Nanobody substitutions against a FluMu N-terminal domain protein

The target is a bacterial Mu-like prophage FluMu N-terminal domain-containing protein, possibly just one domain of it. The site comprises a short helix and the strand and loop residues nearby.

Target sequence: MPITVTNSSTKPVRSAGVNFAPGANTFEDGELSHAQLAQLEPVTELSLKHTQKQAPAAKPAKEPKQ

Starting nanobody (VHH): QVQLQESGGGLVQPGGSLRLSCAASGFTESISVMYWVRQAPEKGLEWVSTIDIDNGKTYYKESVKGRFTVSRDNAKNTLYLQMNSLKPEDAAQYYCATLEFTSGGEASTYRGQGTQVTVSS

Co-folded model of the target and the binder:
Amino acid sequence: MPITVTNSSTKPVRSAGVNFAPGANTFEDGELSHAQLAQLEPVTELSLKHTQKQAPAAKPAKEPKQ
Amino acid sequence: QVQLQESGGGLVQPGGSLRLSCAASGFTESISVMYWVRQAPEKGLEWVSTIDIDNGKTYYKESVKGRFTVSRDNAKNTLYLQMNSLKPEDAAQYYCATLEFTSGGEASTYRGQGTQVTVSS
Repeated sequence: MPITVTNSSTKPVRSAGVNFAPGANTFEDGELSHAQLAQLEPVTELSLKHTQKQAPAAKPAKEPKQ
Repeated sequence: QVQLQESGGGLVQPGGSLRLSCAASGFTESISVMYWVRQAPEKGLEWVSTIDIDNGKTYYKESVKGRFTVSRDNAKNTLYLQMNSLKPEDAAQYYCATLEFTSGGEASTYRGQGTQVTVSS
């Protein structure tokens, strides 16, 4: 399953041992390990193609920004 | 429904230790990784540590390497983070997290409500 990691900044961002060019960076299935994906997941400038859910309870954010 | 419940946070002095726990349940598909992230006030989320559930390999942010140990009790489905030699810069809300992958290639991120770690002299 391909994974796209989008760098929303104008500069390369390095995370999980990988340099992400500005814009979309597409990786083939298995190119990034799940451990690498976990490491880059919280990086603000990087976005995974994914659905983010907070567990266990539905709690509205105090701030409208995510 | 996925549930992640962190516990074990508290107030410690610099140099102190804490052990965080995360009880995990409700997964409908296999998970392959669990990890800790943290967030200090008015800062973004920061990755701390990961354990690969399939092979047991552990990974650490450089600034915590040698001080923190991530582990998992398979029988209890519980993730731990042993934090030693705590520094003021480690103070944050700590979240347990996992990634779940669907057959359609989408990843879902699950993160608990967090547990507070405060380090003060």

All structures and binding outcomes here are predicted, with none measured experimentally. Numbering is sequential along each chain and follows no antibody scheme.

Initially, the binder's S32, V33 and F101 surround target H34, while its L99 rests on target L37 and A38. Binder Y35 and R111 make polar contacts with target E41, and CDR3 pairs with the target backbone at T51 and K53. Each design modifies the incumbent, meaning the best design so far. Substitutions are always in the binder.

1. T102D+A107L ranks higher than the start. The leucine keeps the backbone hydrogen bond to target T51 and adds packing on target H50, while D102, like the threonine, has no lasting contact. The larger nonpolar side chain may explain the gain, though it is not tested alone. Binder R111 loses its salt bridge to target E41, but both substitutions carry forward.

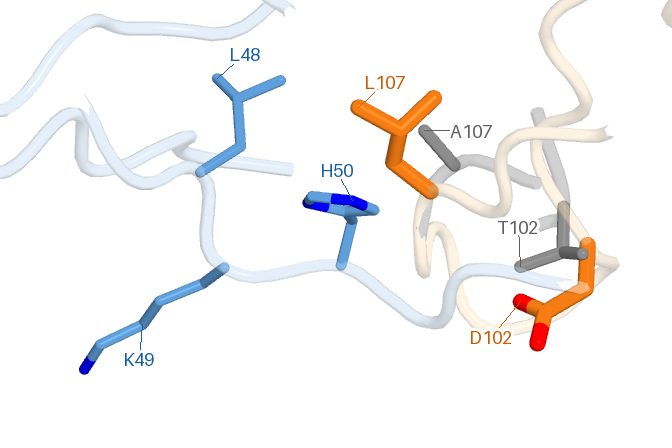
A107L+T102D near target L48, K49 and H50, with old side chains gray, new ones orange and target residues blue. Only one of the repeated predictions is pictured each time, with dashes for its possible hydrogen bonds; only those that persist from model to model count as bonds in the text.

2. F101T+Y110G ranks far lower than the incumbent. It removes the aromatic rings lying against target H34 and K53, respectively, and the model can no longer place the binder reliably. Lost packing surface is a plausible cause, as is extra flexibility from glycine.

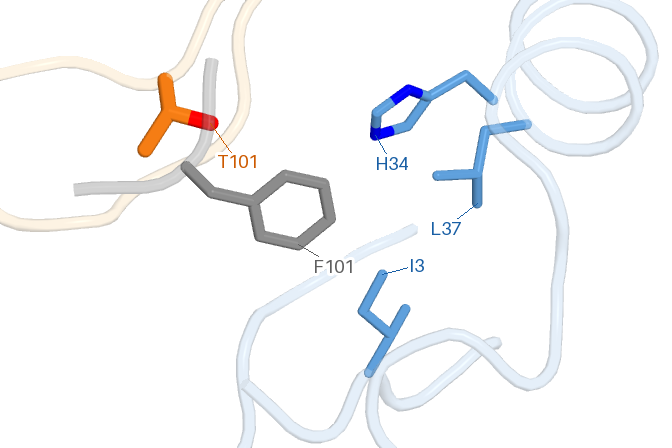
F101T with target I3, H34 and L37.

3. S32Q+F101R+T109H comes out behind in the prediction. In the incumbent, S32 hydrogen-bonds to target H34, F101 leans on that same histidine, and T109 touches target E41 and H50. Three bulky polar replacements may fit poorly, but the new pose is too uncertain to tell.

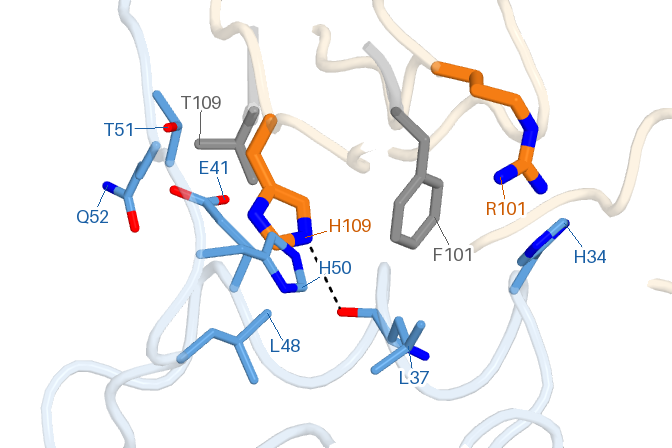
T109H+F101R with target H34, L37, E41 and H50.

4. With Y35N+F101R+E106Q, predicted affinity is much lower. Y35 normally covers target A38 and hydrogen-bonds to target E41, and asparagine is probably too short to do both. The F101 ring also goes, whereas E106 has no stable contact to lose. No dependable pose emerges.

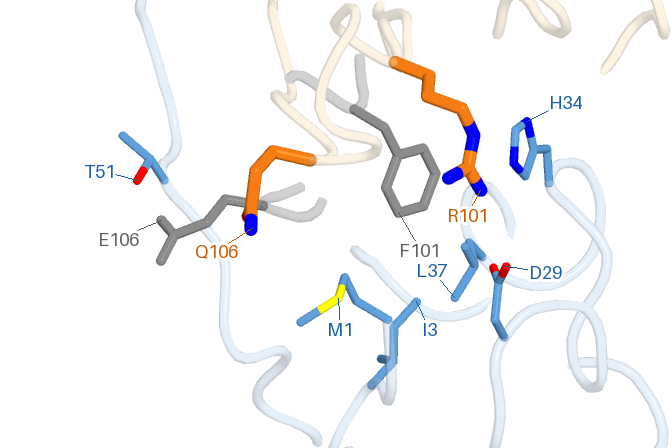
F101R+E106Q laid onto the incumbent's pose, near target H34, L37 and T51.

5. S32H+L99T+G105F is computed to be strongly unfavorable. Threonine shortens the side chain lying on target L37 and A38, phenylalanine adds bulk where glycine only grazes target M1, and histidine replaces a hydrogen-bond partner of target H34. With the binding geometry unresolved, the blame cannot be divided.

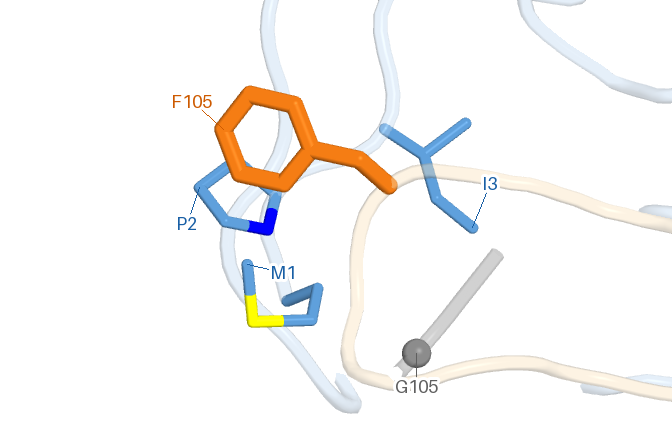
G105F on the incumbent's pose, beside target M1, P2 and I3.

6. L99N+G105F+T109S falls far behind in the prediction. Asparagine puts a polar amide where leucine meets the nonpolar target L37 and A38, and serine drops a methyl group beside target E41 and H50. Either could cost packing, but G105F is present again and no trustworthy pose is available.

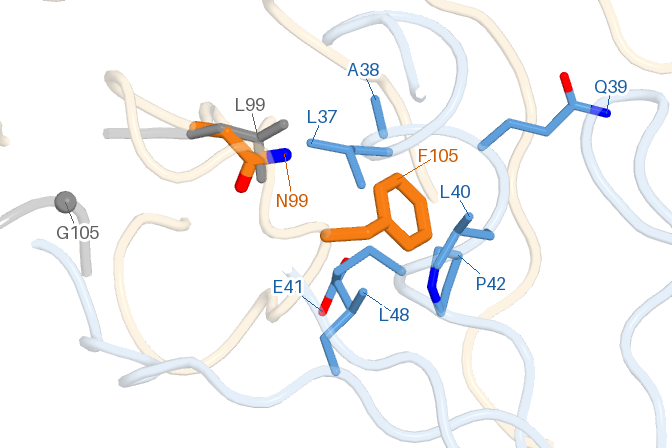
G105F+L99N on the incumbent's pose, with target L37, A38 and E41.

7. For Y35V+F101Y+S108T, the modelled interface deteriorates sharply. Valine cannot supply the tyrosine's hydrogen bond to target E41. The changes beside target H34 (position 101) and T51 (position 108) are chemically milder, making Y35V my main suspect, although the binder's placement is uncertain.

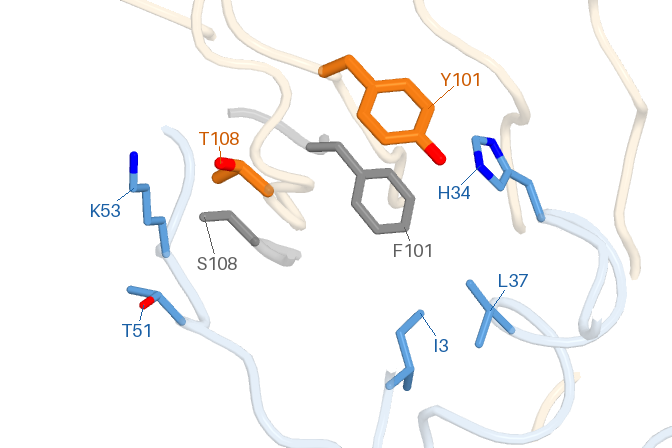
F101Y+S108T on the incumbent's pose, near target H34, L37 and T51.

8. Y35R+L107F+S108M ranks much lower. The original residues contact target A38 and E41, H50, and T51, respectively. Arginine might in principle pair with target E41, but no convincing complex appears, and its flexible chain may be a poor substitute for a flat ring.

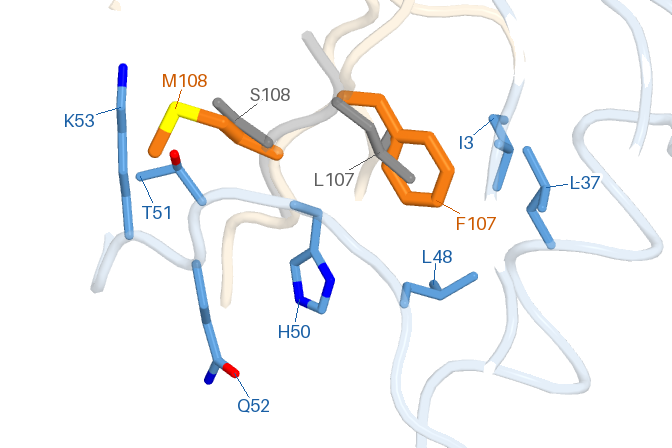
L107F+S108M on the incumbent's pose, with target L48, H50 and T51.

9. L99T+G105F+S108A gives far lower predicted affinity. Alanine trims the side chain touching target T51, and again the pose is unsettled. The shared result with design 5 points toward L99T, G105F or both, without separating them.

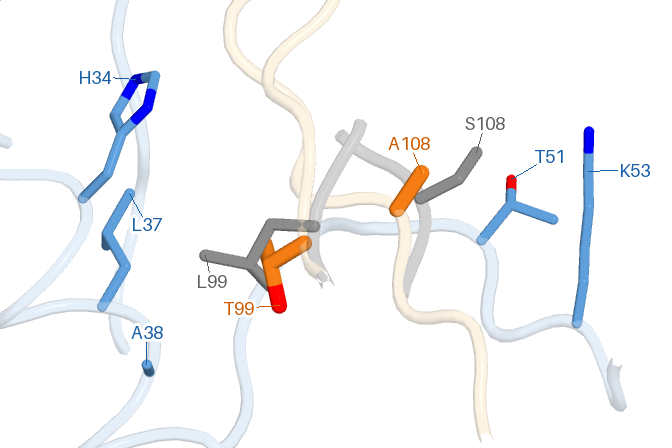
L99T+S108A on the incumbent's pose, near target L37, A38 and T51.

10. L99N+E106I is computed to be unfavorable. There is no reliable new pose, but E106 has no regular partner in the incumbent, and this time G105 is untouched. That strengthens the inference that target L37 and A38 prefer a sizeable nonpolar neighbor at binder position 99.

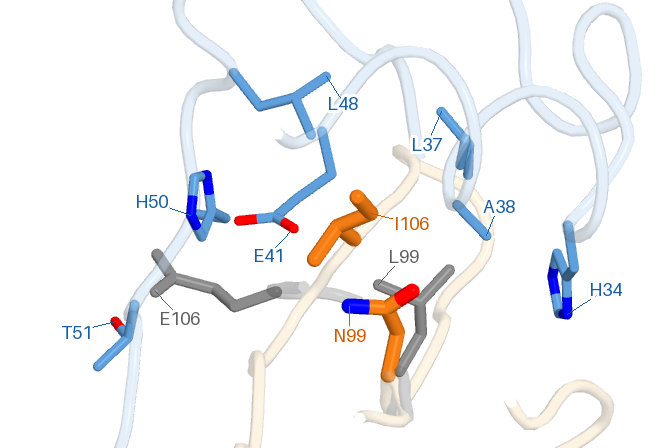
E106I+L99N on the incumbent's pose, with target L37, A38 and H50.

11. V33W+E106D+L107P ranks far lower. Tryptophan may crowd target H34, where valine fits. Proline lacks a backbone NH and restricts the chain, so it could disturb the pairing of position 107 with target T51. The model offers no firm pose to check either idea.

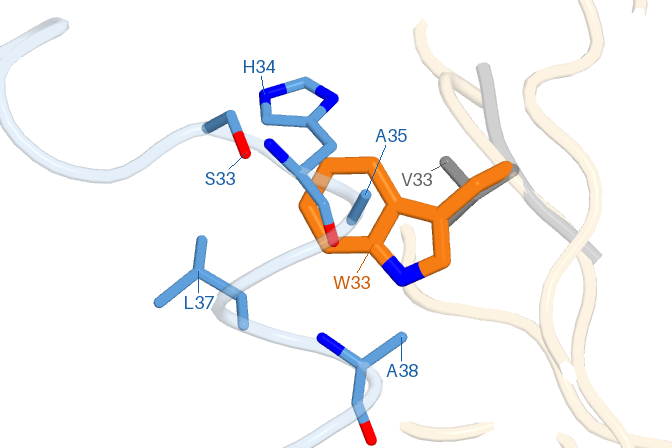
V33W on the incumbent's pose, near target S33, H34 and A35.

12. S32H+S103Y+T109I comes out ahead in the prediction and becomes the incumbent. The binder shifts, with H32 lying against target H34 without serine's hydrogen bond. I109 still touches target E41 but gives up target H50 and the backbone bonds to T51 and K53. Position 103 has no persistent contact before or after. These contacts do not explain the gain.

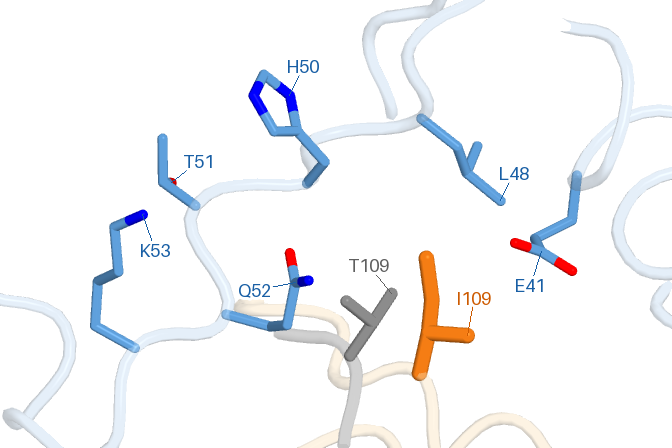
T109I with target E41, H50, T51 and K53.

13. With H32K+E106D+L107K, predicted affinity is lower. K32 stays against target H34, and position 106 loses a faint touch on target A57. As the pose moves, position 107 trades target L48 for I3, H50 and a backbone bond to T51. Contacts also appear elsewhere, including binder W47 on target P42, so added contacts alone do not ensure a gain. Partly burying charged lysines may be the cost.

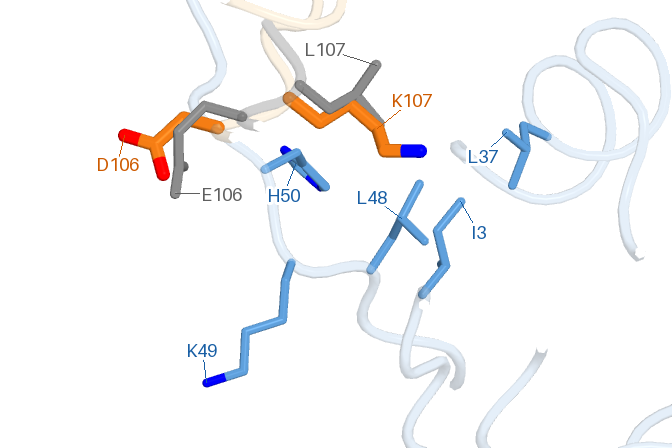
L107K+E106D near target I3, L48 and H50, with the old binder laid onto the new pose.

14. With L99F+G104L+E106D, the modelled interface improves, and all three carry forward. F99 covers target L37 and A38, where the incumbent's leucine reaches only L37. Target K49 gains a backbone hydrogen bond from L104 and a salt bridge from D106. In the shifted pose, binder F101 leaves target H34 and L37 for L48 and K49, binder G105 pairs with the backbone of target H50, and binder L45 leaves target P42. Fuller helix packing and a new grip on the strand probably act together.

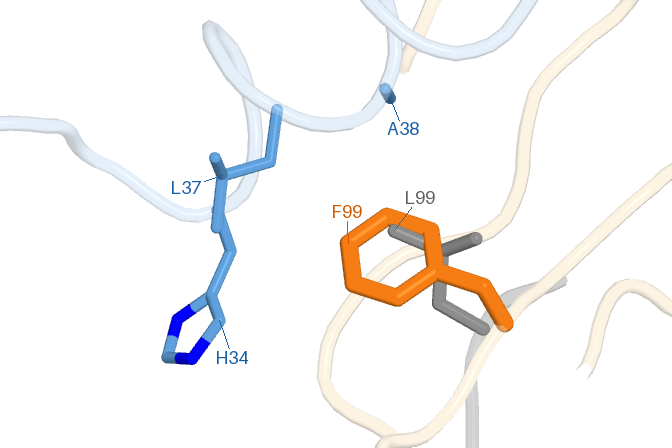
L99F beside target H34, L37 and A38, with the old binder laid onto the new pose.

15. H32L+Y59L is computed to be highly unfavorable. The leucines keep the same partners, target H34 and A35 respectively, so the contacts leave the drop unexplained. Flat rings with polar atoms may suit this end of the helix better.

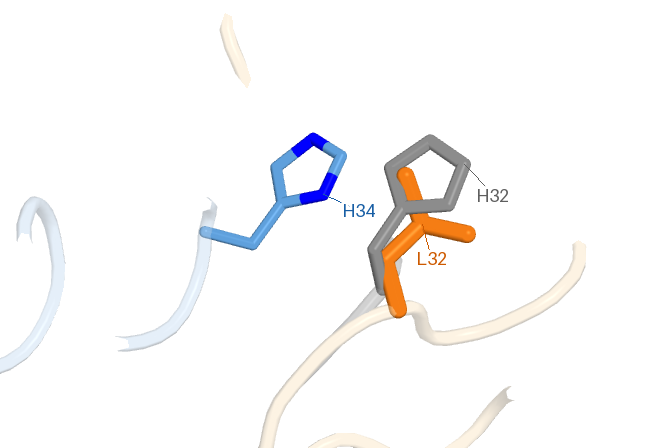
H32L beside target H34.

16. L104G+D106Y+I109T ranks lower. Tyrosine lies on target K49 and H50 but cannot replace the salt bridge, and G104 only brushes K49, losing its hydrogen bond. The pose shifts and binder F101 also leaves that lysine, while T109 stays on target E41. The loosened hold on target K49 is the likeliest cause.

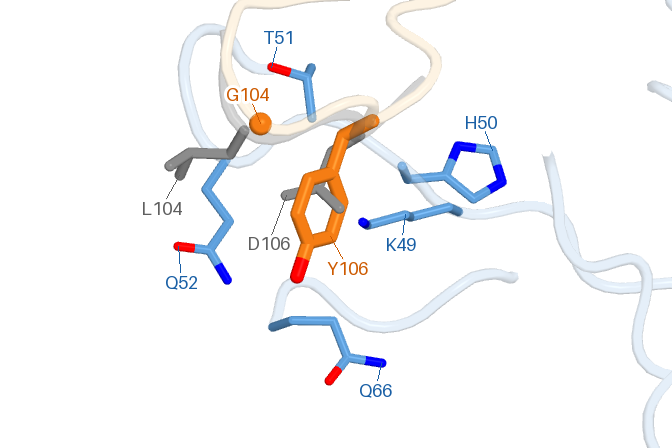
D106Y+L104G near target K49 and H50, with the old binder laid onto the new pose.

17. For S108I+I109T, predicted affinity is higher, and both substitutions are kept. Threonine preserves the packing on target E41 and adds a hydrogen bond, which isoleucine's side chain cannot make. Binder F101 also reaches target I3, while position 108 has no consistent contact either way. The new bond may help, but designs 12 and 16 suggest that the accompanying substitutions matter too.

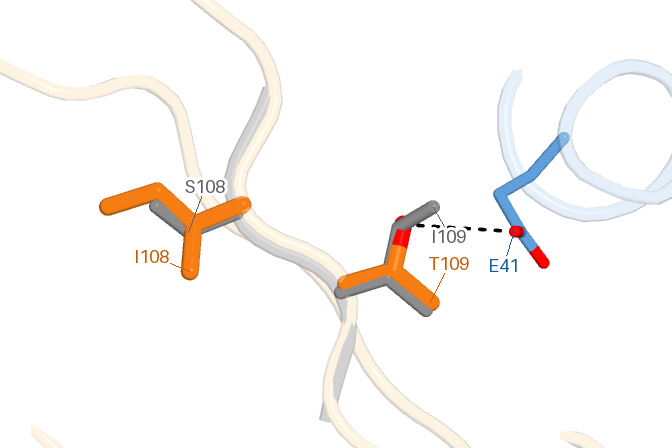
I109T+S108I with target E41.

18. F99Y+G105E comes out far behind in the prediction. Y99 retains target L37 and A38 and adds hydrogen bonds to target H34. E105 touches target M1 and H50 but loses glycine's backbone bond to H50. As the binder shifts, its F101 leaves target L48 and K49, and its L104 loses the bond to K49. Losing the strand contacts apparently outweighs the new bonds, though either substitution could be responsible.

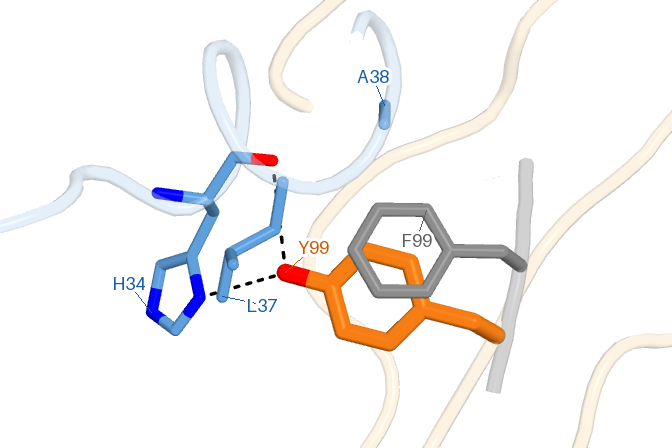
F99Y with target H34, L37 and A38.

The best overall is design 17, which ranks far higher than the start and has a moderately confident predicted interface. It carries S32H+L99F+T102D+S103Y+G104L+E106D+A107L+S108I, with position 109 back at threonine.

Final sequence: QVQLQESGGGLVQPGGSLRLSCAASGFTESIHVMYWVRQAPEKGLEWVSTIDIDNGKTYYKESVKGRFTVSRDNAKNTLYLQMNSLKPEDAAQYYCATFEFDYLGDLITYRGQGTQVTVSS

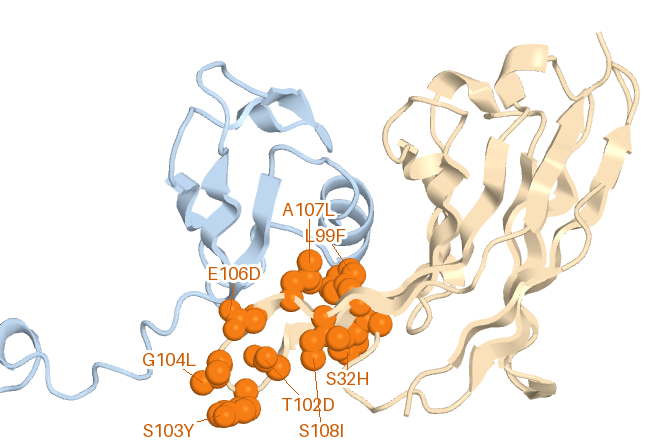
The final complex, with the target pale blue, the binder pale orange and side chains that differ from the start as orange spheres.

The predictions favor a binder that holds both helix and strand. On the helix, that means a large nonpolar residue such as F99 against target L37 and A38, H32 and compact V33 beside target H34, and Y59 on target A35. The target's E41 carboxylate is met by hydroxyls from binder Y35 and T109 and, in the final model, a salt bridge from R111. Framework V37 and L45 cover target P42, and W47 meets target Q39.

On the strand side, the predictions favor aromatic F101 across target I3 and L48 through H50, nonpolar L107 on target L48, acidic D106 opposite target K49, and backbone bonds from binder L104 and G105. They disfavor designs that replace Y35 or F101, put small polar residues at 99, enlarge G105, or swap both H32 and Y59 for leucine. Because every design combines substitutions, these preferences for individual positions remain inferences.